Q: The target is mung bean non-specific lipid-transfer protein 1: MTCGQVQGNLAQCIGFLQKGGVVPPSCCTGVKNILNSSRTTADRRAVCSCLKAAAGAVRGINPNNAEALPGKCGVNIPYKISTSTNCNSIN

The starting minibinder is: SFLRRLRRRRVARRAIRILRRLARRFDIDPVLKKALLQQMKKVEEDPSPENIDTLEILAKMSAKNQLEKAKSKKSKKRAKKLIKEFEKVIKELA

Modelled complex:
């Protein structure tokens, strides 16, 4: 999965990530697409790097909303979407 | 006011028309391009600060993807010129 694909799948999440509120179904579809494309440790680390880069490019992301997003979409992602995430610690 | 909202929508429609023409020239990931075009439609319909901020974020992501895909010196020069034109129109919205 490319960083363009990761970023495109999260595009509908940006509003929620910035201001909270309702998570659009299309946002959750994007989150699930990313998760389903992350089957190996290498995949998960690559996606983490893409998310870290995206978090650095996106202004106004609320960290609390980023932490809440997987749960609101009914998925378990074992790491945070943050510029500070250590992608090498992900298995 | 009603009149200010009408003027804002007219300005947004003009700017988005130009941005769509420029976006067609981007050679970026199709999933990202679809997201960019969808956000342009949202701004055209509702040019709120929130929708414009999201468009700026997608524009930055799109510009980065375009530059990453441009491998030759000639294609990088074309990409930078296109990105500069795109960003100029985005600034007029803000």
């Amino acid at each position: 999965m490319t960083c363009g694909q990761v970023q495109g799948n999260l595009a509908q999440c940006i509003g929620f990530l910035q201001k909270g509120g309702v998570v659009p179904p299309s946002c959750c579809t994007g989150v699930k697409n990313i998760l389903n494309s992350s089957r190996t440790t290498a995949d998960r680390r690559a996606v983490c790097s893409c998310l870290k880069a995206a978090a650095g490019a996106v202004r106004g992301i609320n960290p609390n909303n980023a932490e809440a997003l997987p749960g609101k979409c009914g998925v378990n992602i074992p790491y945070k979407i943050s510029t500070s995430t250590n992608c090498n610690s992900i298995n | 006011s009603f009149l200010r909202r009408l003027r804002r929508r007219r300005v947004a429609r003009r700017a988005i028309r130009i941005l769509r023409r420029l976006a067609r020239r981007f050679d970026i990931d199709p999933v990202l391009k679809k997201a960019l075009l969808q956000q342009m439609k949202k701004v055209e319909e509702d040019p709120s600060p929130e929708n414009i901020d999201t468009l700026e974020i997608l524009a930055k992501m799109s510009a980065k993807n375009q530059l990453e895909k441009a491998k030759s010196k000639k294609s990088k020069k074309r990409a930078k010129k296109l990105i500069k034109e795109f960003e100029k129109v985005i600034k007029e919205l803000a």

Where do they meet?

A: The site is mostly helical, covering the target's Thr2 to Lys19 stretch and a patch around its Val58. The binder presents helices 2 and 3 and the loop residue Asp29. All structures and outcomes here are computational predictions, with no measurement behind them.

Q: How does the design with N51T and L58M fare?

A: In binder helix 3, Asn51 has no steady partner, while Leu58 touches target Ala11 and Ile14. The design ranks level with the start, which remains the running best. Its placement is too uncertain to assign contacts.

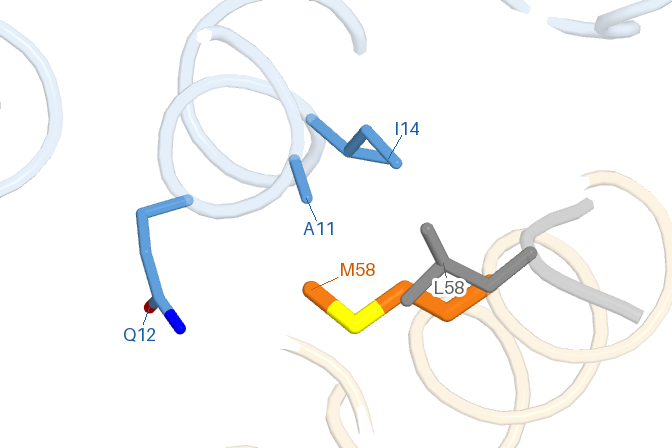
L58M is shown with target Ala11, Gln12 and Ile14, the old side chain gray, the new one orange and target residues blue. The close-ups each come from a single predicted structure, whose polar contacts are dashed; the discussion ignores those that don't recur across predictions.

Q: What about D29H with T54Y?

A: Binder Asp29 hydrogen-bonds to target Thr2 and lies against Gly4 and Gln5; Thr54, in helix 3, touches target Ile14. The modelled interface deteriorates. No reliable pose emerges, and this pair alone cannot apportion blame.

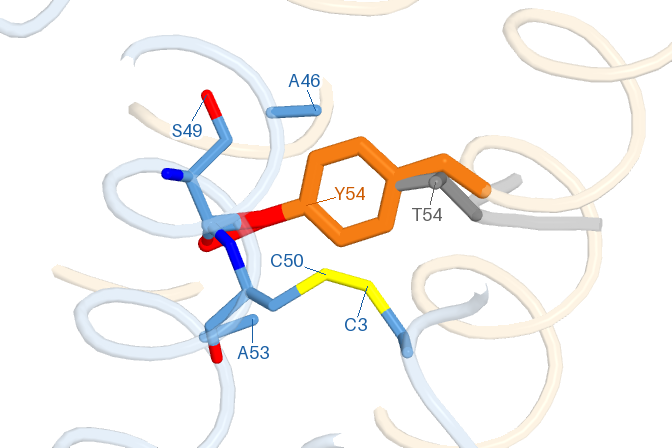
T54Y is shown with target Cys3, Ala46, Ser49, Cys50 and Ala53, the old binder laid onto the new pose.

Q: And A35Y?

A: Ala35, in binder helix 2, sits against target Gly8. This design is inferior by the score. Its geometry is unsettled, but glycine lets helices approach closely, so a tyrosine ring may lack room.

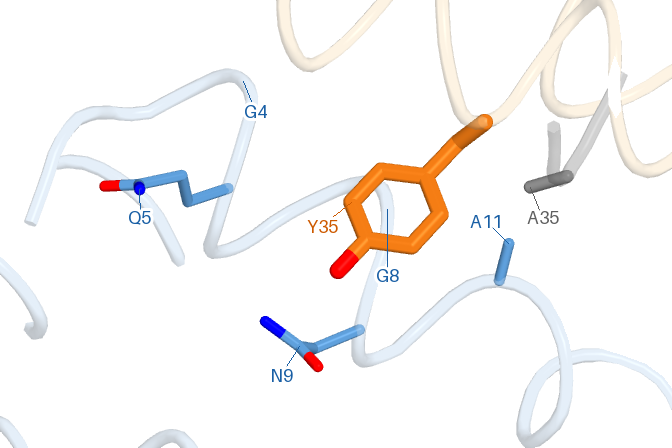
A35Y appears with target Gly4, Gln5, Gly8, Asn9 and Ala11.

Q: What do V31N and I57L do together?

A: Binder Val31, in helix 2, touches target Gly8; Ile57, in helix 3, meets target Ile14 and Val58. The pair ranks worse, without a dependable pose. Either the added polarity or the shifted branching could disturb nonpolar packing.

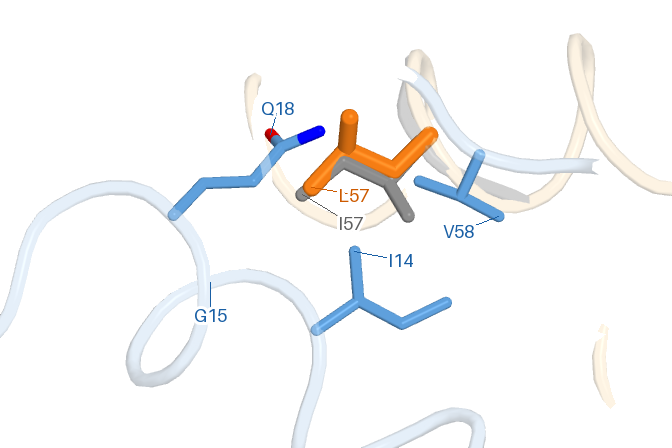
I57L appears with target Ile14, Gly15, Gln18 and Val58, the old binder superimposed on the new pose.

Q: And D29H alone?

A: Replacing the aspartate that bonds to target Thr2 gives a design that ranks worse. The new contacts are uncertain, but a bulkier, mostly neutral ring may fail to reproduce that hydrogen bond.

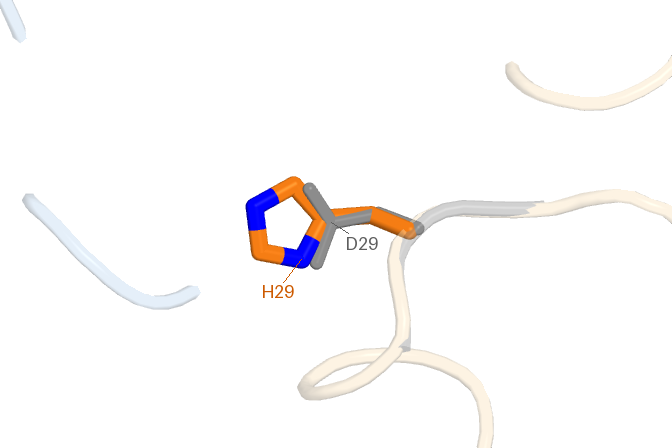
D29H is shown with the old binder laid onto the new pose and no target residue close enough to draw.

Q: How about L32F with T54E?

A: Leu32, in binder helix 2, rests on target Gln7, and Thr54 on target Ile14. By the score, the result is inferior, and its position is unclear. Crowding by the ring or a charge beside a nonpolar patch could be responsible.

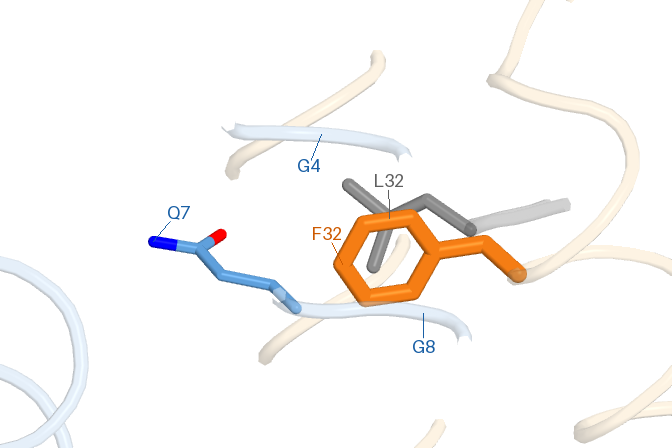
L32F is drawn with target Gly4, Gln7 and Gly8.

Q: What happens with D29Q?

A: The binder again gives up its aspartate beside target Thr2, Gly4 and Gln5, and the modelled interface deteriorates. There is no trustworthy pose. Glutamine and histidine can both hydrogen-bond, which suggests that aspartate's short reach or charge matters.

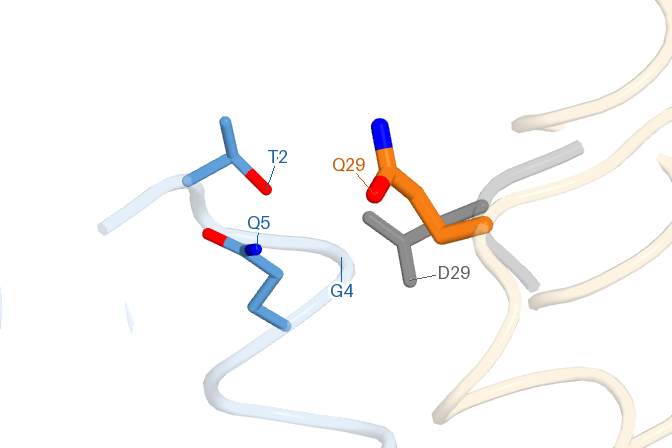
D29Q is drawn with target Thr2, Gly4 and Gln5.

Q: And T54M?

A: This swaps the threonine against target Ile14 for a long, flexible side chain. It ranks worse. Its contacts cannot be assigned, but extra hydrophobicity alone appears insufficient here.

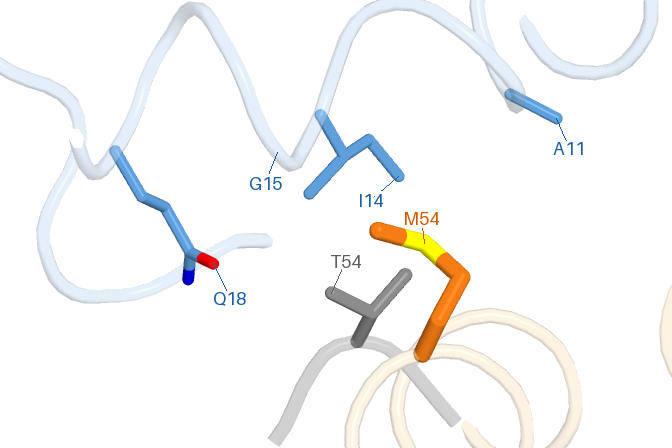
T54M appears with target Ala11, Ile14, Gly15 and Gln18.

Q: What of A35T with T54V?

A: Binder Ala35 faces target Gly8, and Thr54 faces target Ile14. The design is inferior by the score, with no settled placement. Valine roughly keeps threonine's shape, so crowding at binder position 35 is plausible, though neither swap is isolated.

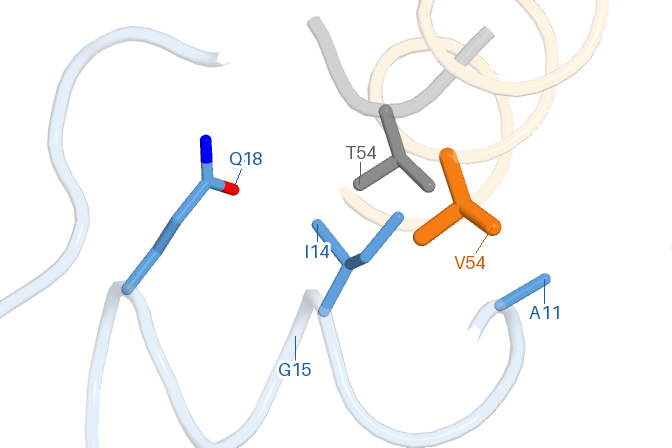
T54V is shown with target Ala11, Ile14, Gly15 and Gln18.

Q: What does M61W do?

A: Met61, in binder helix 3, touches only target Gln7. The modelled interface improves greatly, and this design replaces the start as the running best. Trp61 keeps that contact, reaches target Ile14, Ala54 and Val58, and hydrogen-bonds to the backbone of Ala54. Binder Leu32 also gains target Gly4. The broad indole probably bridges the two parts of the site, burying nonpolar surface while its NH donates to a carbonyl.

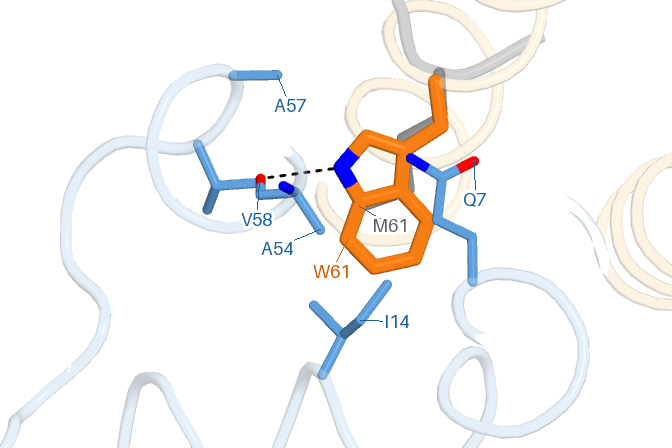
M61W is shown with target Gln7, Ile14, Ala54, Ala57 and Val58.

Q: With Trp61 carried forward, what about V31T?

A: Binder Val31 now touches target Gln5 and Gly8. The swap ranks worse. Thr31 keeps both neighbours, but binder Leu32 loses target Gln7 and Trp61 loses its backbone hydrogen bond. A hydroxyl in place of a methyl may subtly shift how the binder sits.

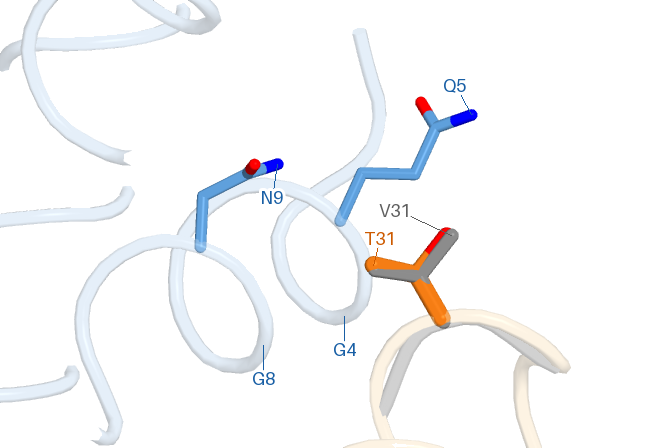
V31T appears with target Gly4, Gln5, Gly8 and Asn9.

Q: And L32H with L58H?

A: Binder Leu32 covers target Gly4 and Gln7, while Leu58 covers target Ala11 and Ile14. The modelled interface deteriorates sharply, leaving no credible pose. Polar rings probably substitute poorly for leucine's nonpolar packing, though each swap's share is unknown.

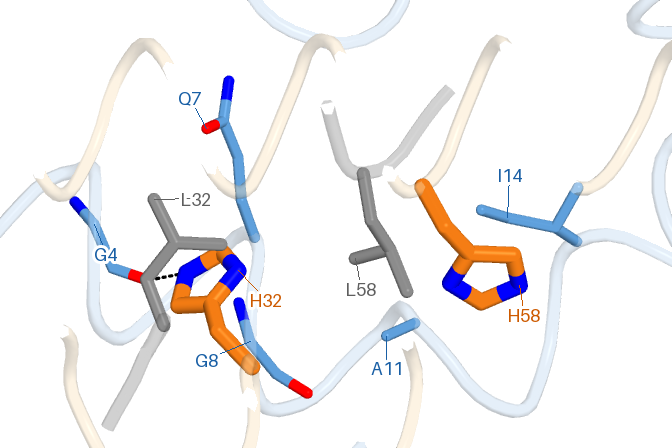
L32H and L58H appear with target Gly4, Gln7, Gly8, Ala11 and Ile14.

Q: How does K33R fare?

A: Lys33, in binder helix 2, makes no lasting target contact. The ranking is essentially unchanged, so the swap is not kept. Arg33 also finds no partner, which may explain the tie, although binder Trp61 picks up target Leu10.

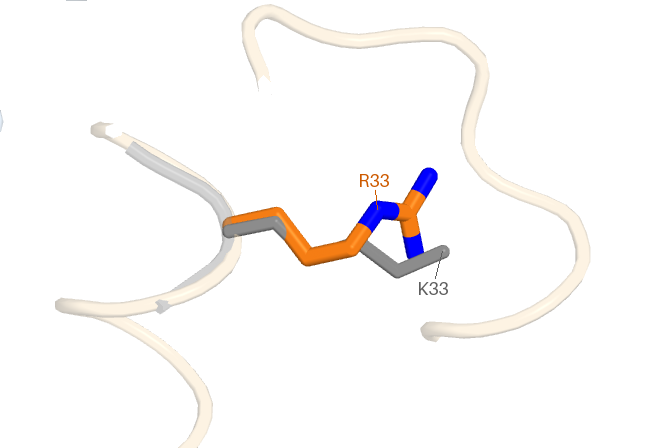
K33R is shown with no target residue near enough to draw.

Q: What about I57T with W61Q?

A: Binder Ile57 lies on target Ile14 and Val58; Trp61 touches both, plus target Gln7 and Ala54. This design ranks far worse. Thr57 keeps its neighbours, but Gln61 reaches only Gln7, without the backbone bond. Binder Leu32 loses target Gly4 and Gln7, while binder Gln39 gains a hydrogen bond to target Gln12. Losing the indole is the likely main cost, though I57T may contribute.

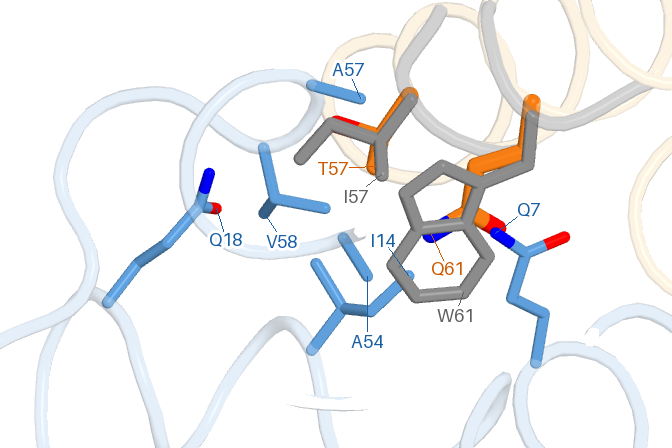
W61Q and I57T are drawn with target Gln7, Ile14, Gln18, Ala54, Ala57 and Val58.

Q: And T54I?

A: Binder Thr54 still rests against target Ile14. The design is slightly superior by the score and becomes the running best. Ile54 keeps that contact, and binder Asp53 gains a hydrogen bond to target Gln18. Isoleucine may offer a suitably shaped nonpolar surface. However, the methionine and valine designs lack Trp61, and valine comes with another swap, so the surroundings could also explain the difference.

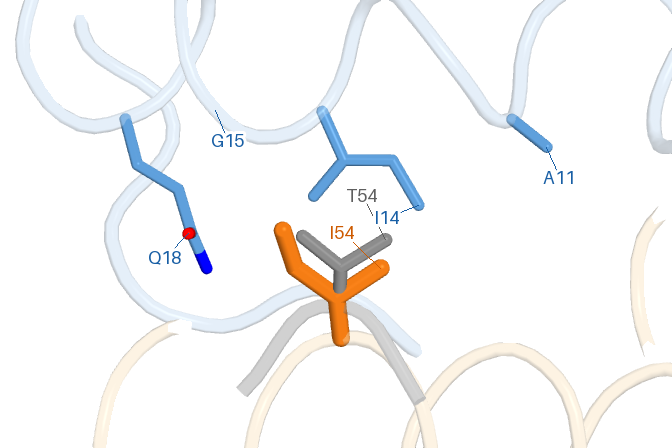
T54I is drawn with target Ala11, Ile14, Gly15 and Gln18.

Q: With Ile54 kept too, what does L93I do?

A: Leu93, in binder helix 4, has no stable target contact. The modelled interface holds steady, and the running best stays. Ile93 likewise has no partner, consistent with a position outside the interface.

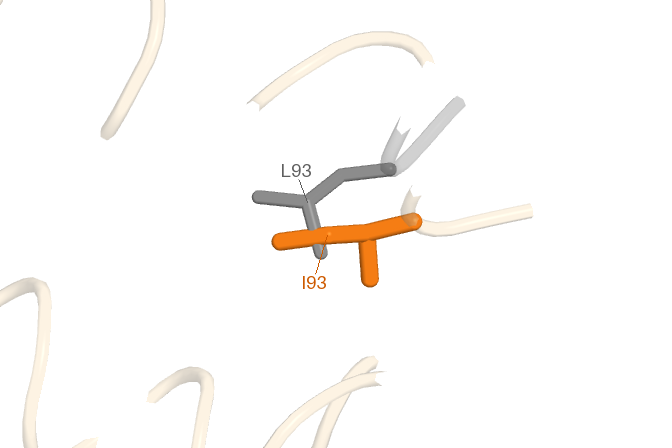
L93I appears with no target residue within drawing range.

Q: How about D53S with I90M?

A: Asp53, in binder helix 3, hydrogen-bonds to target Gln18; Ile90, in helix 4, has no regular partner. The pair ranks slightly better, and both are kept. Ser53 retains the bond, while Met90 makes no steady contact. Binder Ile54 gains target Gly15, Leu58 regains target Ile14, and Lys60 meets target Val58 as Trp61 leaves it. The smaller serine may let helix 3 settle differently, but neither swap can be credited alone.

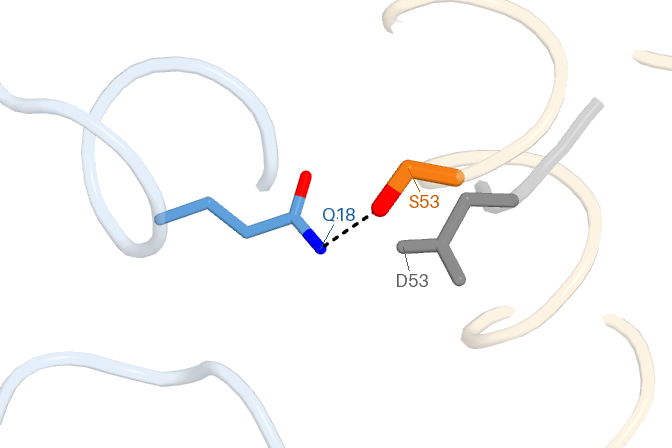
D53S is shown with target Gln18.

Q: Which design is best overall?

A: The one carrying D53S, T54I, M61W and I90M ranks far better than the start, with a confidently predicted interface: SFLRRLRRRRVARRAIRILRRLARRFDIDPVLKKALLQQMKKVEEDPSPENISILEILAKWSAKNQLEKAKSKKSKKRAKKLIKEFEKVMKELA

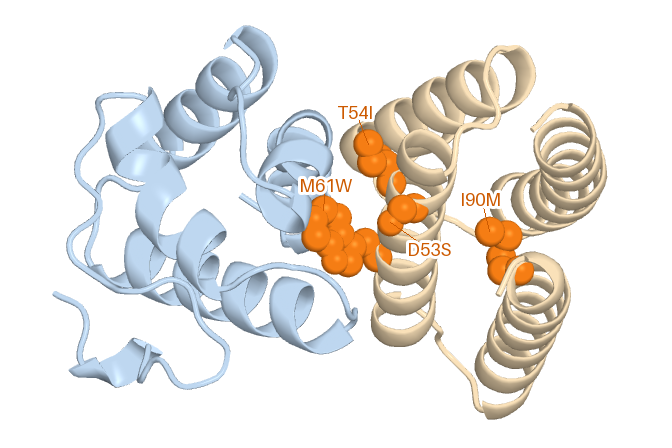
The whole final complex shows the target in pale blue, the binder in pale orange and side chains differing from the start as orange spheres.

Q: What does this target want from a binder?

A: Above all, the predictions favor tryptophan at binder position 61, spanning target Gln7, Ile14 and Ala54 and donating a backbone hydrogen bond. Around target Ile14 they favor the binder's branched, nonpolar Ile54, Ile57 and Leu58, with a small hydrogen-bonding partner for target Gln18 at position 53. Near the target's N-terminus, they favor binder Asp29 for bonding to Thr2, and aliphatic Val31 and Leu32 against target Gly4 to Gly8.

They disfavor bulk at binder position 35, histidine or glutamine at 29, and polar swaps at 31. Polar swaps at 32, 57, 58 and 61 also look unfavorable, though that evidence comes only from paired swaps.